Engineer: How does a binder grip a surface where aromatic rings and small alanines and glycines lie beside acidic side chains? That is the problem posed by the Activator of Hsp90 ATPase homologue 1/2-like C-terminal domain-containing protein from Microbacteriaceae.

The target sequence is: MTDDSLSLTVTSGTSVAAVWFALTDGRDGWWPELALEPEVGAAVRETWTEDGRERSADGHVTEAAPPNALGFVWQQATWPAPLHVRFVVEQAGGGSLVTVSEADFAQLPDGSVVRSAHEDGWAFHLTNLLAAASW

The starting minibinder, 72 residues long, is: SAPLQKVSDEYKEAMVDILKEIKEARAIIAAGGDDVEAAKKRLAVLLKKRKAVFSKYNDKIVETHEELEAAQ

Computed backbone of the complex, before any changes:
């Protein structure tokens, strides 16, 4: 694991098509706080509430290659640079292999702290994605 | 493909009001006033409804994909 990036991979018994749907057009079912249309250049916005205050991360889609790859950048107001996120969904046996990666943490002054928090967050999001894909 | 896009569009239409009501219920809970308990109960119902709508359309997307593959 490098200081600049993270990567997490999980397996699912669910088809690539079901995982891709859950990640894209079905994402409102499990992660409605992330507004993202899977088209290169489309605006990306995540909102959440933290201690009664609304926070956001904003960016745009950099890659949309259904059913296998979705990439985007996002940036919080206090970050000097965006981070790059990429999802890869691949057929693996009778199911799927799902990888999320995020990069460019070295551009943030507290990048290792942010990366560690995001590893925990992505582990949780991947669990929700796979649960949603199999609902 | 056009059949997959149709399922996606129907899903989005089915979710619009549910997601709006969830956002409203969450805002009431965050404000911390007299209506918090009622909003929590409504939110629980809405989350179950959201899950059911998602499951229905996930099944439809899988079926539609299988039909398109079989037609090749």
């Amino acid at each position: 694991m490098t200081d600049d990036s993270l990567s997490l991979t999980v397996t699912s018994g669910t088809s690539v098509a079901a995982v891709w749907f859950a990640l894209t057009d079905g994402r409102d079912g499990w992660w409605p706080e992330l507004a993202l249309e899977p088209e290169v250049g489309a605006a990306v916005r995540e909102t959440w509430t933290e201690d009664g205050r609304e926070r956001s991360a904003d960016g745009h889609v950099t890659e949309a290659a259904p059913p296998n790859a979705l990439g985007f950048v996002w940036q919080q107001a206090t970050w000097p640079a965006p981070l790059h996120v990429r999802f890869v969904v691949e057929q693996a046996g009778g199911g799927s292999l799902v990888t999320v990666s995020e990069a460019d943490f070295a551009q943030l002054p507290d990048g290792s702290v942010v990366r560690s928090a995001h590893e925990d967050g992505w582990a949780f999001h991947l669990t929700n994605l796979l649960a949603a894909a199999s609902w | 493909s056009a059949p997959l896009q149709k399922v996606s569009d129907e899903y989005k239409e089915a979710m619009v009001d549910i997601l709006k009501e969830i956002k409203e219920a969450r805002a009431i809970i965050a404000a911390g006033g007299d209506d918090v308990e009622a909003a929590k109960k409504r939110l629980a119902v809405l989350l179950k409804k959201r899950k059911a709508v998602f499951s229905k359309y996930n099944d439809k997307i899988v079926e539609t994909h299988e039909e398109l593959e079989a037609a090749q």

Analyst: Every structure and outcome here is computed, with no experimental check. On the binder's first helix, Ser8, Tyr11, Lys12 and Leu19 face the target around Asp25 to Gly29. Its second helix, from Arg50 to His65, runs past target Gly29, Trp135, Phe21, Ala18 and Ala17.

Engineer: Each round is compared with the best design so far. Does Ser8 to Val leave binding intact?

Analyst: Yes, and predicted binding improves greatly, so Val8 is carried forward. Serine hydrogen bonds to target Asp25, while valine only rests against it. Binder Lys12 also trades salt bridges with target Asp25 and Glu37 for one with Asp28, and bonds to the Asp25 backbone. A nonpolar side chain may simply fit position 8 better.

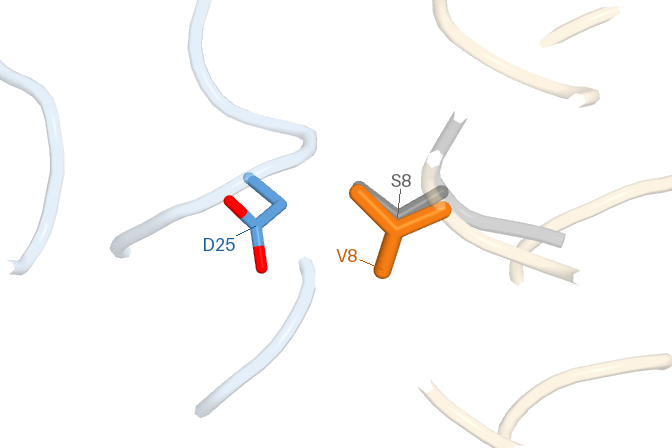
Ser8 to Val beside target Asp25, with the old side chain gray, the new one orange and target residues blue. Here and below, any dashes link polar atoms that lie close in one sampled model; the discussion ignores those that don't recur across predictions.

Engineer: Are Arg50 to Gln and His65 to Trp likely to reinforce the interaction?

Analyst: No, it is predicted to be badly undermined. Gln50 keeps arginine's hydrogen bond to the target Gly29 backbone but loses the packing there. Trp65 retains target Ala17 and reaches Pro67. The binder shifts, and its Tyr11 and Lys12 lose contacts with target Asp28. Either edit could be responsible.

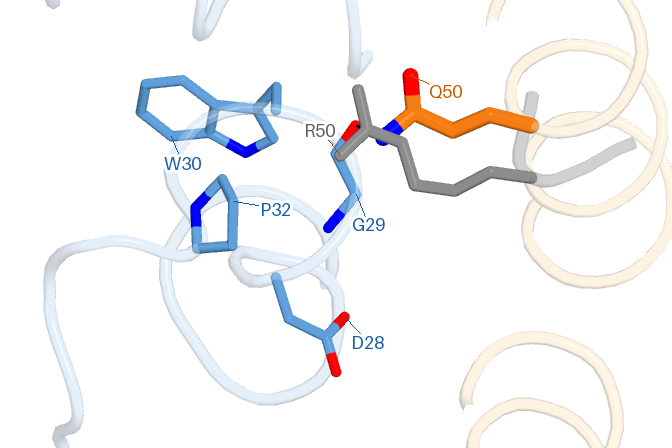
Arg50 to Gln near target Asp28, Gly29, Trp30 and Pro32.

Engineer: Is His65 to Asn alone a gain, a loss or neutral?

Analyst: A large predicted loss. Both side chains touch target Ala17, so the local contact does not explain it. Farther away, among other rearrangements, binder Tyr11 loses its hydrogen bond and packing with target Asp28, which may contribute.

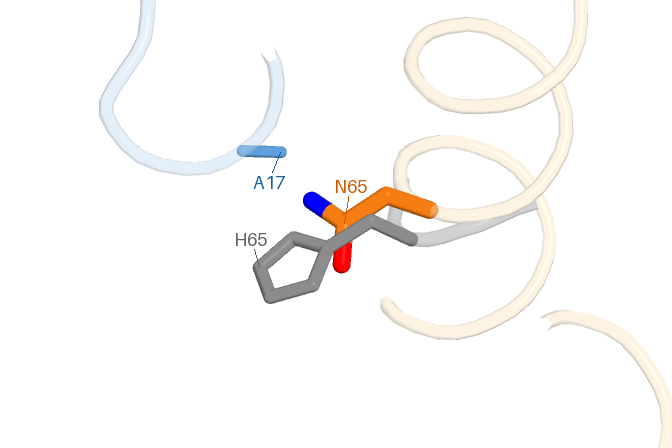
His65 to Asn beside target Ala17.

Engineer: How do Ser55 to Asp and Ile61 to Arg change binding?

Analyst: They sharply erode predicted binding, leaving no reliable placement for the binder. Ser55 bonds to the backbone of target Trp135, and Ile61 lies against target Phe21. Putting charges beside these aromatic residues may be costly, though the edits cannot be separated.

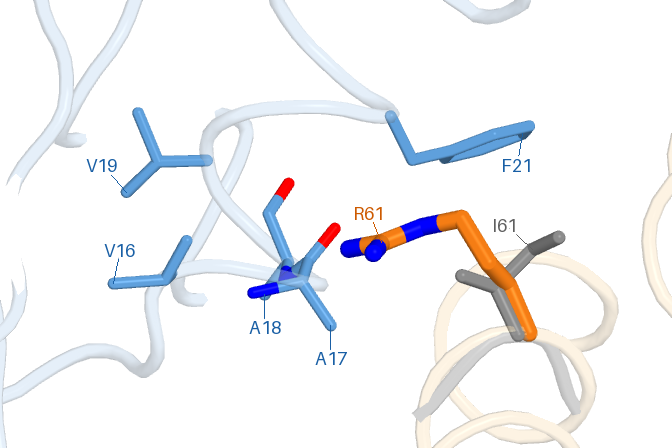
Ile61 to Arg, overlaid on the earlier pose, near target Ala17, Ala18 and Phe21.

Engineer: Does Asn58 to Tyr leave binding intact?

Analyst: No, it severely impairs modelled binding. Asparagine fits against target Ala18 and Phe21 and bonds to the Ala133 backbone. Tyrosine is much larger and may fit poorly in this design, but the pose is too uncertain to show why.

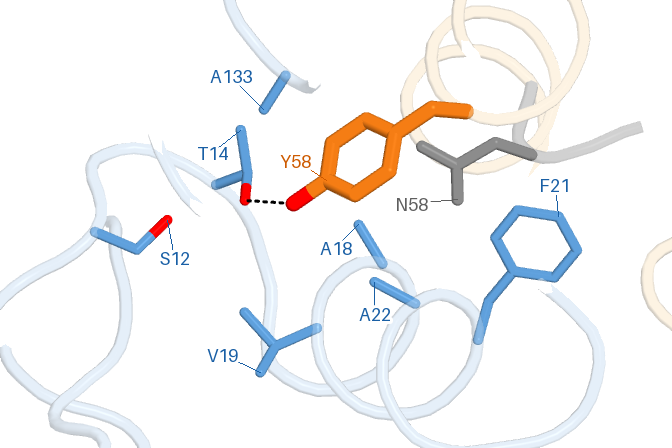
Asn58 to Tyr among target Thr14, Ala18, Phe21 and Ala133.

Engineer: Is Phe54 to His likely to strengthen the interaction?

Analyst: No, it is expected to weaken it greatly, and no dependable pose emerges. Phe54 sits amid target Phe21, Ala22, Gly26, Ala132 and Trp135. Histidine keeps a ring, but a smaller, polar one, probably a poor match for this largely nonpolar patch.

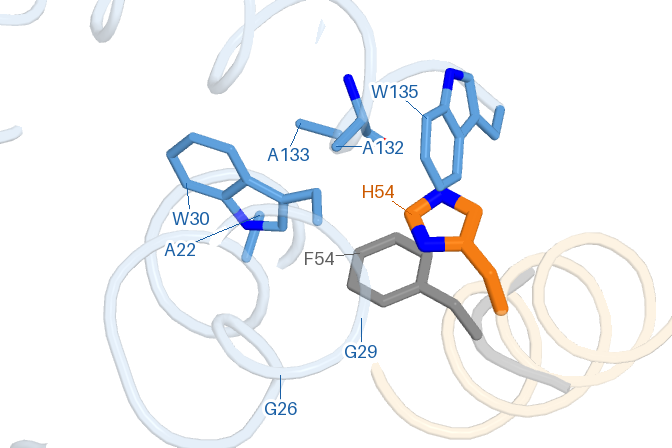
Phe54 to His, overlaid on the earlier pose, with target Ala22, Gly26, Ala132 and Trp135.

Engineer: How would you label Lys51 to Asn with Ser55 to Tyr?

Analyst: A large computed loss, with the binder's position unresolved. Both original residues lean on target Trp135. Asparagine lacks lysine's long hydrocarbon stretch, and tyrosine needs more room than serine, so either could disturb that contact.

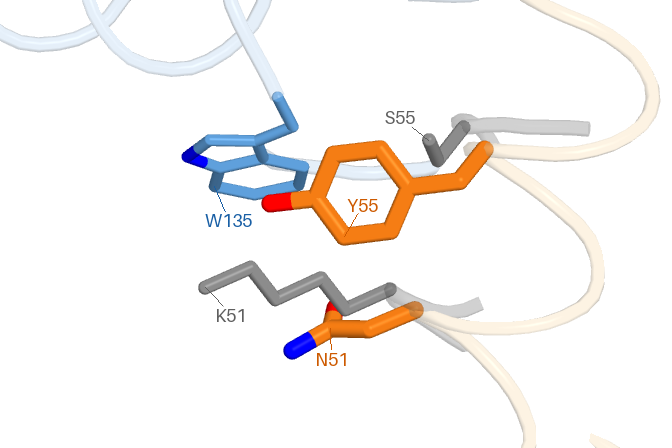
Lys51 to Asn and Ser55 to Tyr, overlaid on the earlier pose, beside target Trp135.

Engineer: What do Asn58 to Phe and Ile61 to Tyr do to binding?

Analyst: They boost predicted binding, and both are carried forward. Phe58 gives up asparagine's backbone hydrogen bond but spreads over target Thr14, Ala18, Phe21, Ala133 and Ser134. Tyr61 keeps isoleucine's contact with target Phe21, which binder Val8 now reaches too. Broader packing plausibly outweighs some lost contacts with target Trp135, though neither edit earns the credit alone. Bulk by itself seems not to explain the earlier Tyr58 result.

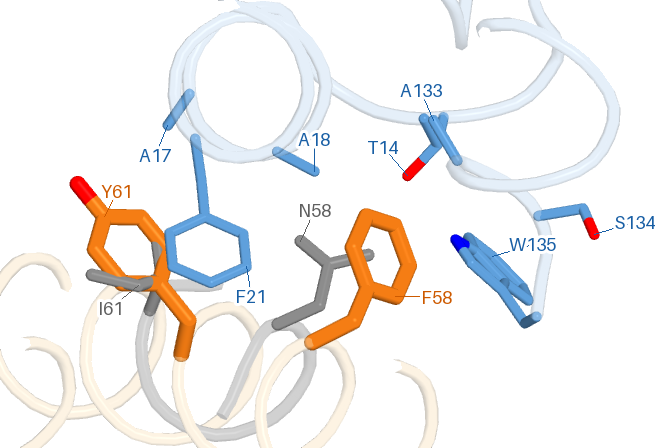
Asn58 to Phe and Ile61 to Tyr with target Thr14, Ala18, Phe21 and Ala133.

Engineer: Does binding survive Tyr11 to Lys with Arg50 to Asn?

Analyst: It is predicted to suffer badly, and the pose becomes uncertain. Tyr11 touches target Phe21 and hydrogen bonds to Asp28 and the backbones of Gly26 and Gly29. Lysine probably cannot reproduce that arrangement, while Asn50 may be too short for arginine's bond to target Gly29.

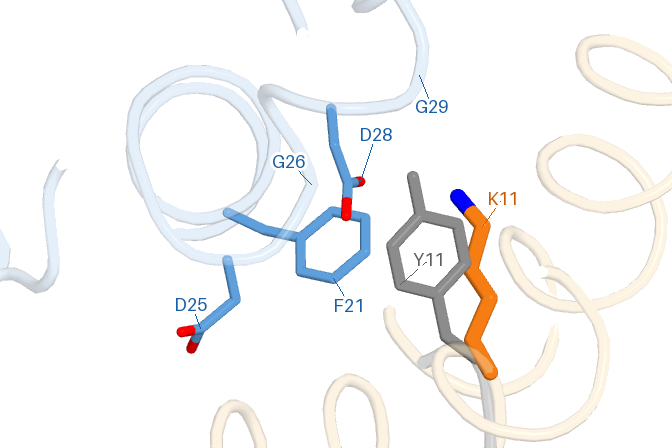
Tyr11 to Lys, overlaid on the earlier pose, near target Phe21, Gly26, Asp28 and Gly29.

Engineer: Are Tyr11 to Arg and Phe58 to Asn likely to reinforce the interaction?

Analyst: No, the prediction is far weaker, without a trustworthy pose. Both edits remove rings that meet target Phe21. Arginine could in principle pair with the nearby aspartates, but any such attraction seems insufficient here.

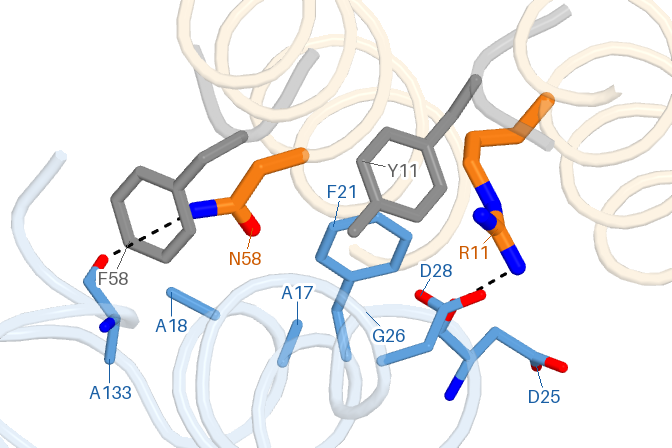
Tyr11 to Arg and Phe58 to Asn with target Ala18, Phe21, Asp25 and Asp28.

Engineer: Gain, loss or neutral for Leu19 to Ala with Arg50 to Pro?

Analyst: A predicted loss. The binder shifts, and Ala19 touches target Pro32 where leucine meets Asp28. Pro50 contacts target Gly29 and Trp135 without arginine's hydrogen bond, and binder Tyr11 loses contacts with target Phe21 and Asp28. Proline may distort the second helix, but its effect is not isolated.

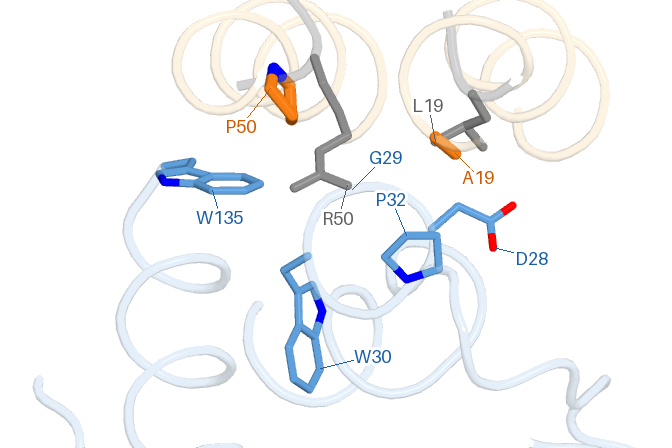
Leu19 to Ala and Arg50 to Pro near target Asp28, Gly29, Pro32 and Trp135.

Engineer: How do Arg50 to Gln and Phe58 to Arg affect binding?

Analyst: They leave modelled binding about as it is, and neither is kept. Gln50 preserves the contacts with target Gly29. Arg58 still lies along target Ala18, Phe21 and Ala133, and adds bonds to the Ala133 and Trp135 backbones. Those may offset binder Tyr11 losing its bonds to target Gly26 and Gly29.

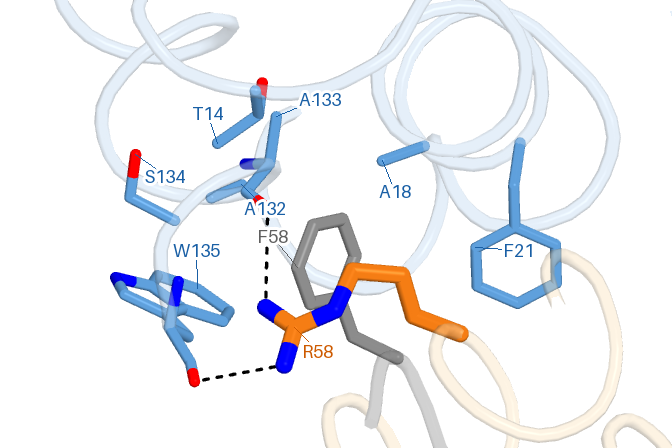
Phe58 to Arg among target Ala18, Phe21, Ala133 and Trp135.

Engineer: Do Tyr11 to Ser and Met15 to His leave binding intact?

Analyst: No, predicted binding falls steeply, with no settled pose. Serine keeps a hydroxyl but lacks tyrosine's ring and reach toward target Gly26, Asp28 and Gly29. Met15 only grazes target Asp28 and Gly29, making position 11 the likelier cause, though unproven.

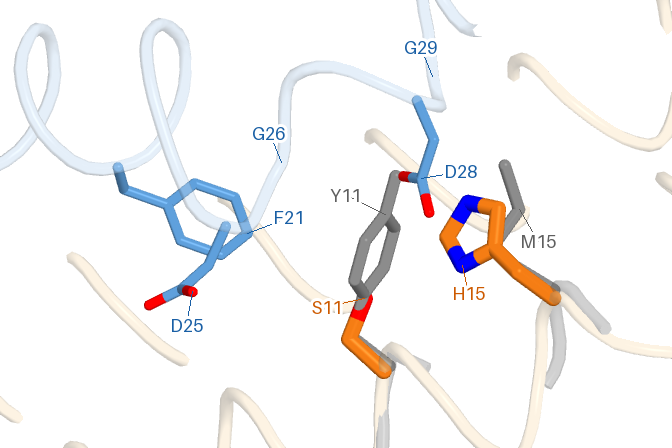
Tyr11 to Ser and Met15 to His, overlaid on the earlier pose, near target Gly26, Asp28 and Gly29.

Engineer: Is the interaction likely to be reinforced by Tyr11 to His with Leu19 to Asp?

Analyst: No, it is predicted to be severely undermined, and the placement is unreliable. Histidine may fall short of tyrosine's hydrogen bond partners. Asp19 puts a negative charge where leucine touches target Asp28, so repulsion could also contribute.

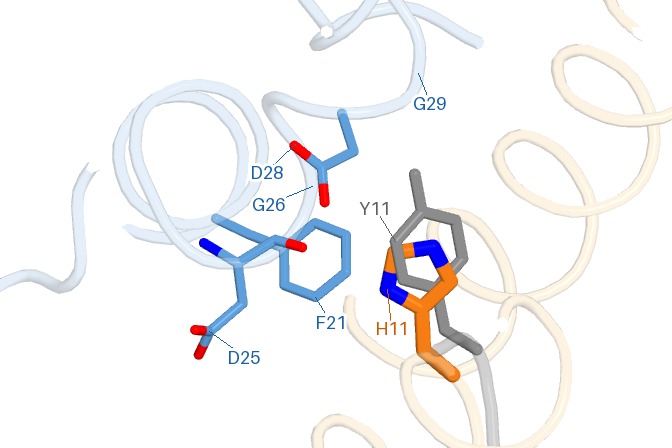
Tyr11 to His with target Phe21, Gly26, Asp28 and Gly29.

Engineer: Which label fits Ser55 to Lys?

Analyst: Neutral in the predictions, so serine stays. In the best design so far, Ser55 has no consistent target contact. Lysine reaches the backbone of target Ser134, but that hydrogen bond may do little more than replace one with water.

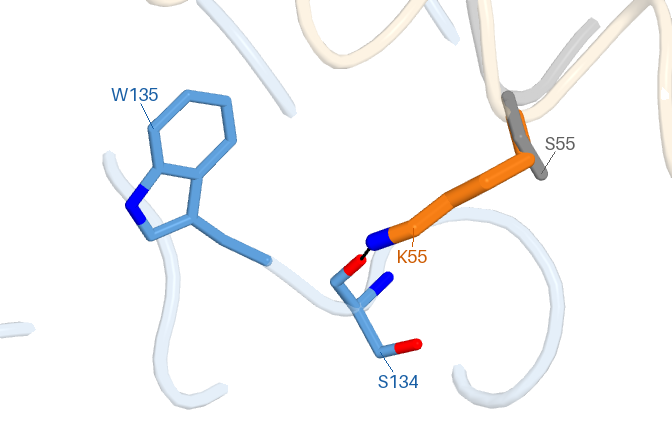
Ser55 to Lys beside target Ser134 and Trp135.

Engineer: How do Leu19 to Lys and Glu66 to Asp change binding?

Analyst: They boost computed binding, and both are carried forward. Lys19 keeps leucine's packing against target Asp28 and adds a salt bridge to it. Binder Lys12 also pairs with target Glu37, and binder Phe54 regains target Trp135. Position 66 makes no lasting contact either way, so the new charge at 19 is the likelier explanation, although no variant isolates it.

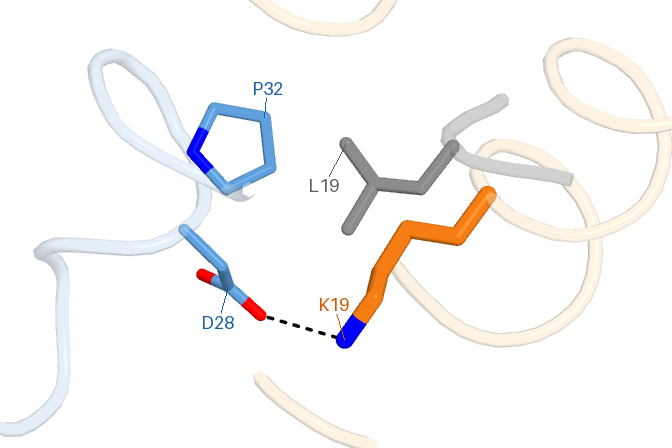
Leu19 to Lys near target Asp28 and Pro32.

Engineer: Does Tyr61 to Glu leave binding intact?

Analyst: No, it greatly impairs predicted binding. Tyrosine covers target Ala17 and Phe21, whereas glutamate finds no steady partner and the binder adopts a different pose. That nonpolar patch, which also accepts isoleucine, probably disfavors a charge.

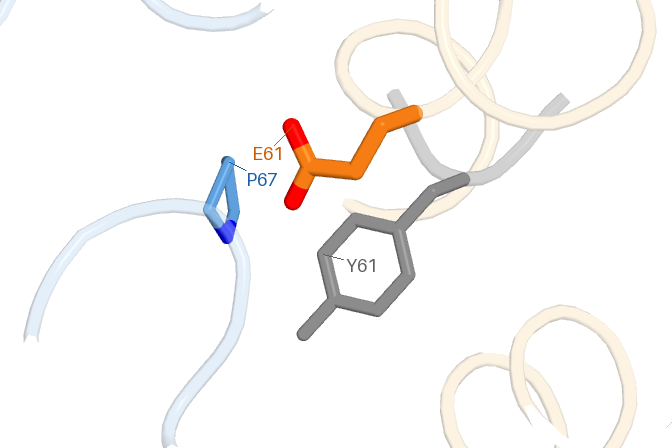
Tyr61 to Glu, with the old binder overlaid on the new pose, and target Pro67.

Engineer: Are Phe54 to Val and Phe58 to Tyr likely to strengthen the interaction?

Analyst: No, it is expected to be much weaker. Val54 retains only target Gly29 and Trp135 from phenylalanine's broad footprint. Tyr58 still meets target Ala18 and Phe21 and bonds to the Ala133 backbone, but binder Tyr11 loses its backbone bonds. An underfilled position 54 is plausible, though Tyr58 also fares badly alone in an earlier round.

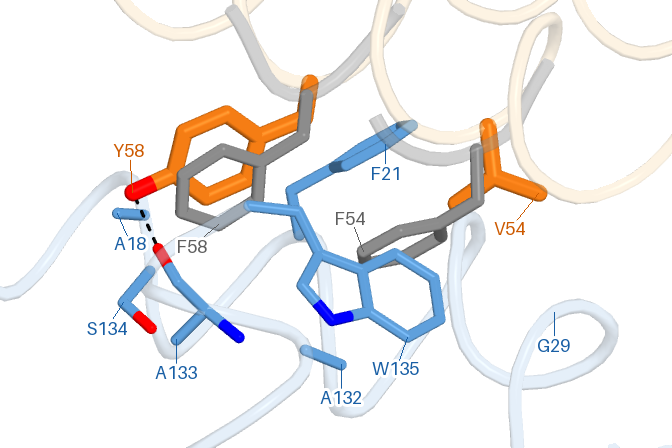
Phe54 to Val and Phe58 to Tyr with target Phe21, Gly29, Ala133 and Trp135.

Engineer: Which design ranks best overall?

Analyst: The one combining Ser8 to Val, Leu19 to Lys, Asn58 to Phe, Ile61 to Tyr and Glu66 to Asp. Its predicted binding is far better than the start's, and its interface is modelled with confidence.

Its sequence is: SAPLQKVVDEYKEAMVDIKKEIKEARAIIAAGGDDVEAAKKRLAVLLKKRKAVFSKYFDKYVETHDELEAAQ

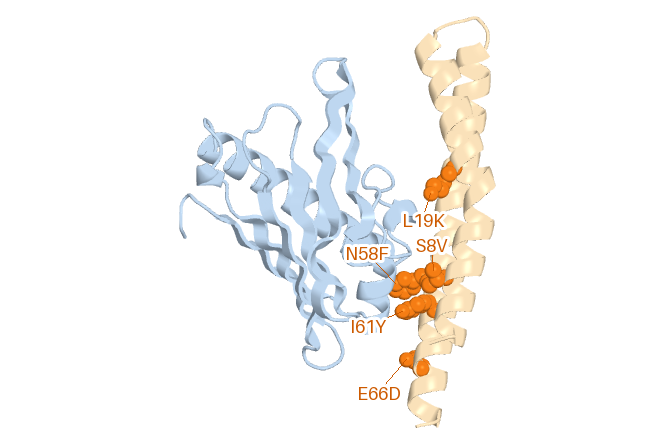
The whole final complex, with the target pale blue, the binder pale orange and side chains that differ from the start as orange spheres.

Engineer: What does this target want from a binder?

Analyst: The predictions favor a nonpolar, largely aromatic cluster around target Phe21. Binder Phe54 fills the centre, with Phe58 and Tyr61 along the alanine-rich surface and Val8 at the edge. Position 58 has some latitude, since arginine is tolerated alongside Gln50.

They also favor binder Tyr11, whose ring packs while its hydroxyl bonds around target Gly26, Asp28 and Gly29. Every variant replacing it fares far worse, although each carries another edit. At the acidic rim, positive charges fit: binder Lys12 for target Asp25 and Glu37, and binder Lys19 for target Asp28. Binder position 50 appears to want a long hydrogen bond donor for target Gly29, and binder His65 is best retained.

The predictions argue against smaller or polar side chains at 54 and an acid at 61. Less certainly, they discourage tyrosine at 58, arginine at 61, proline at 50 and an acid facing target Asp28.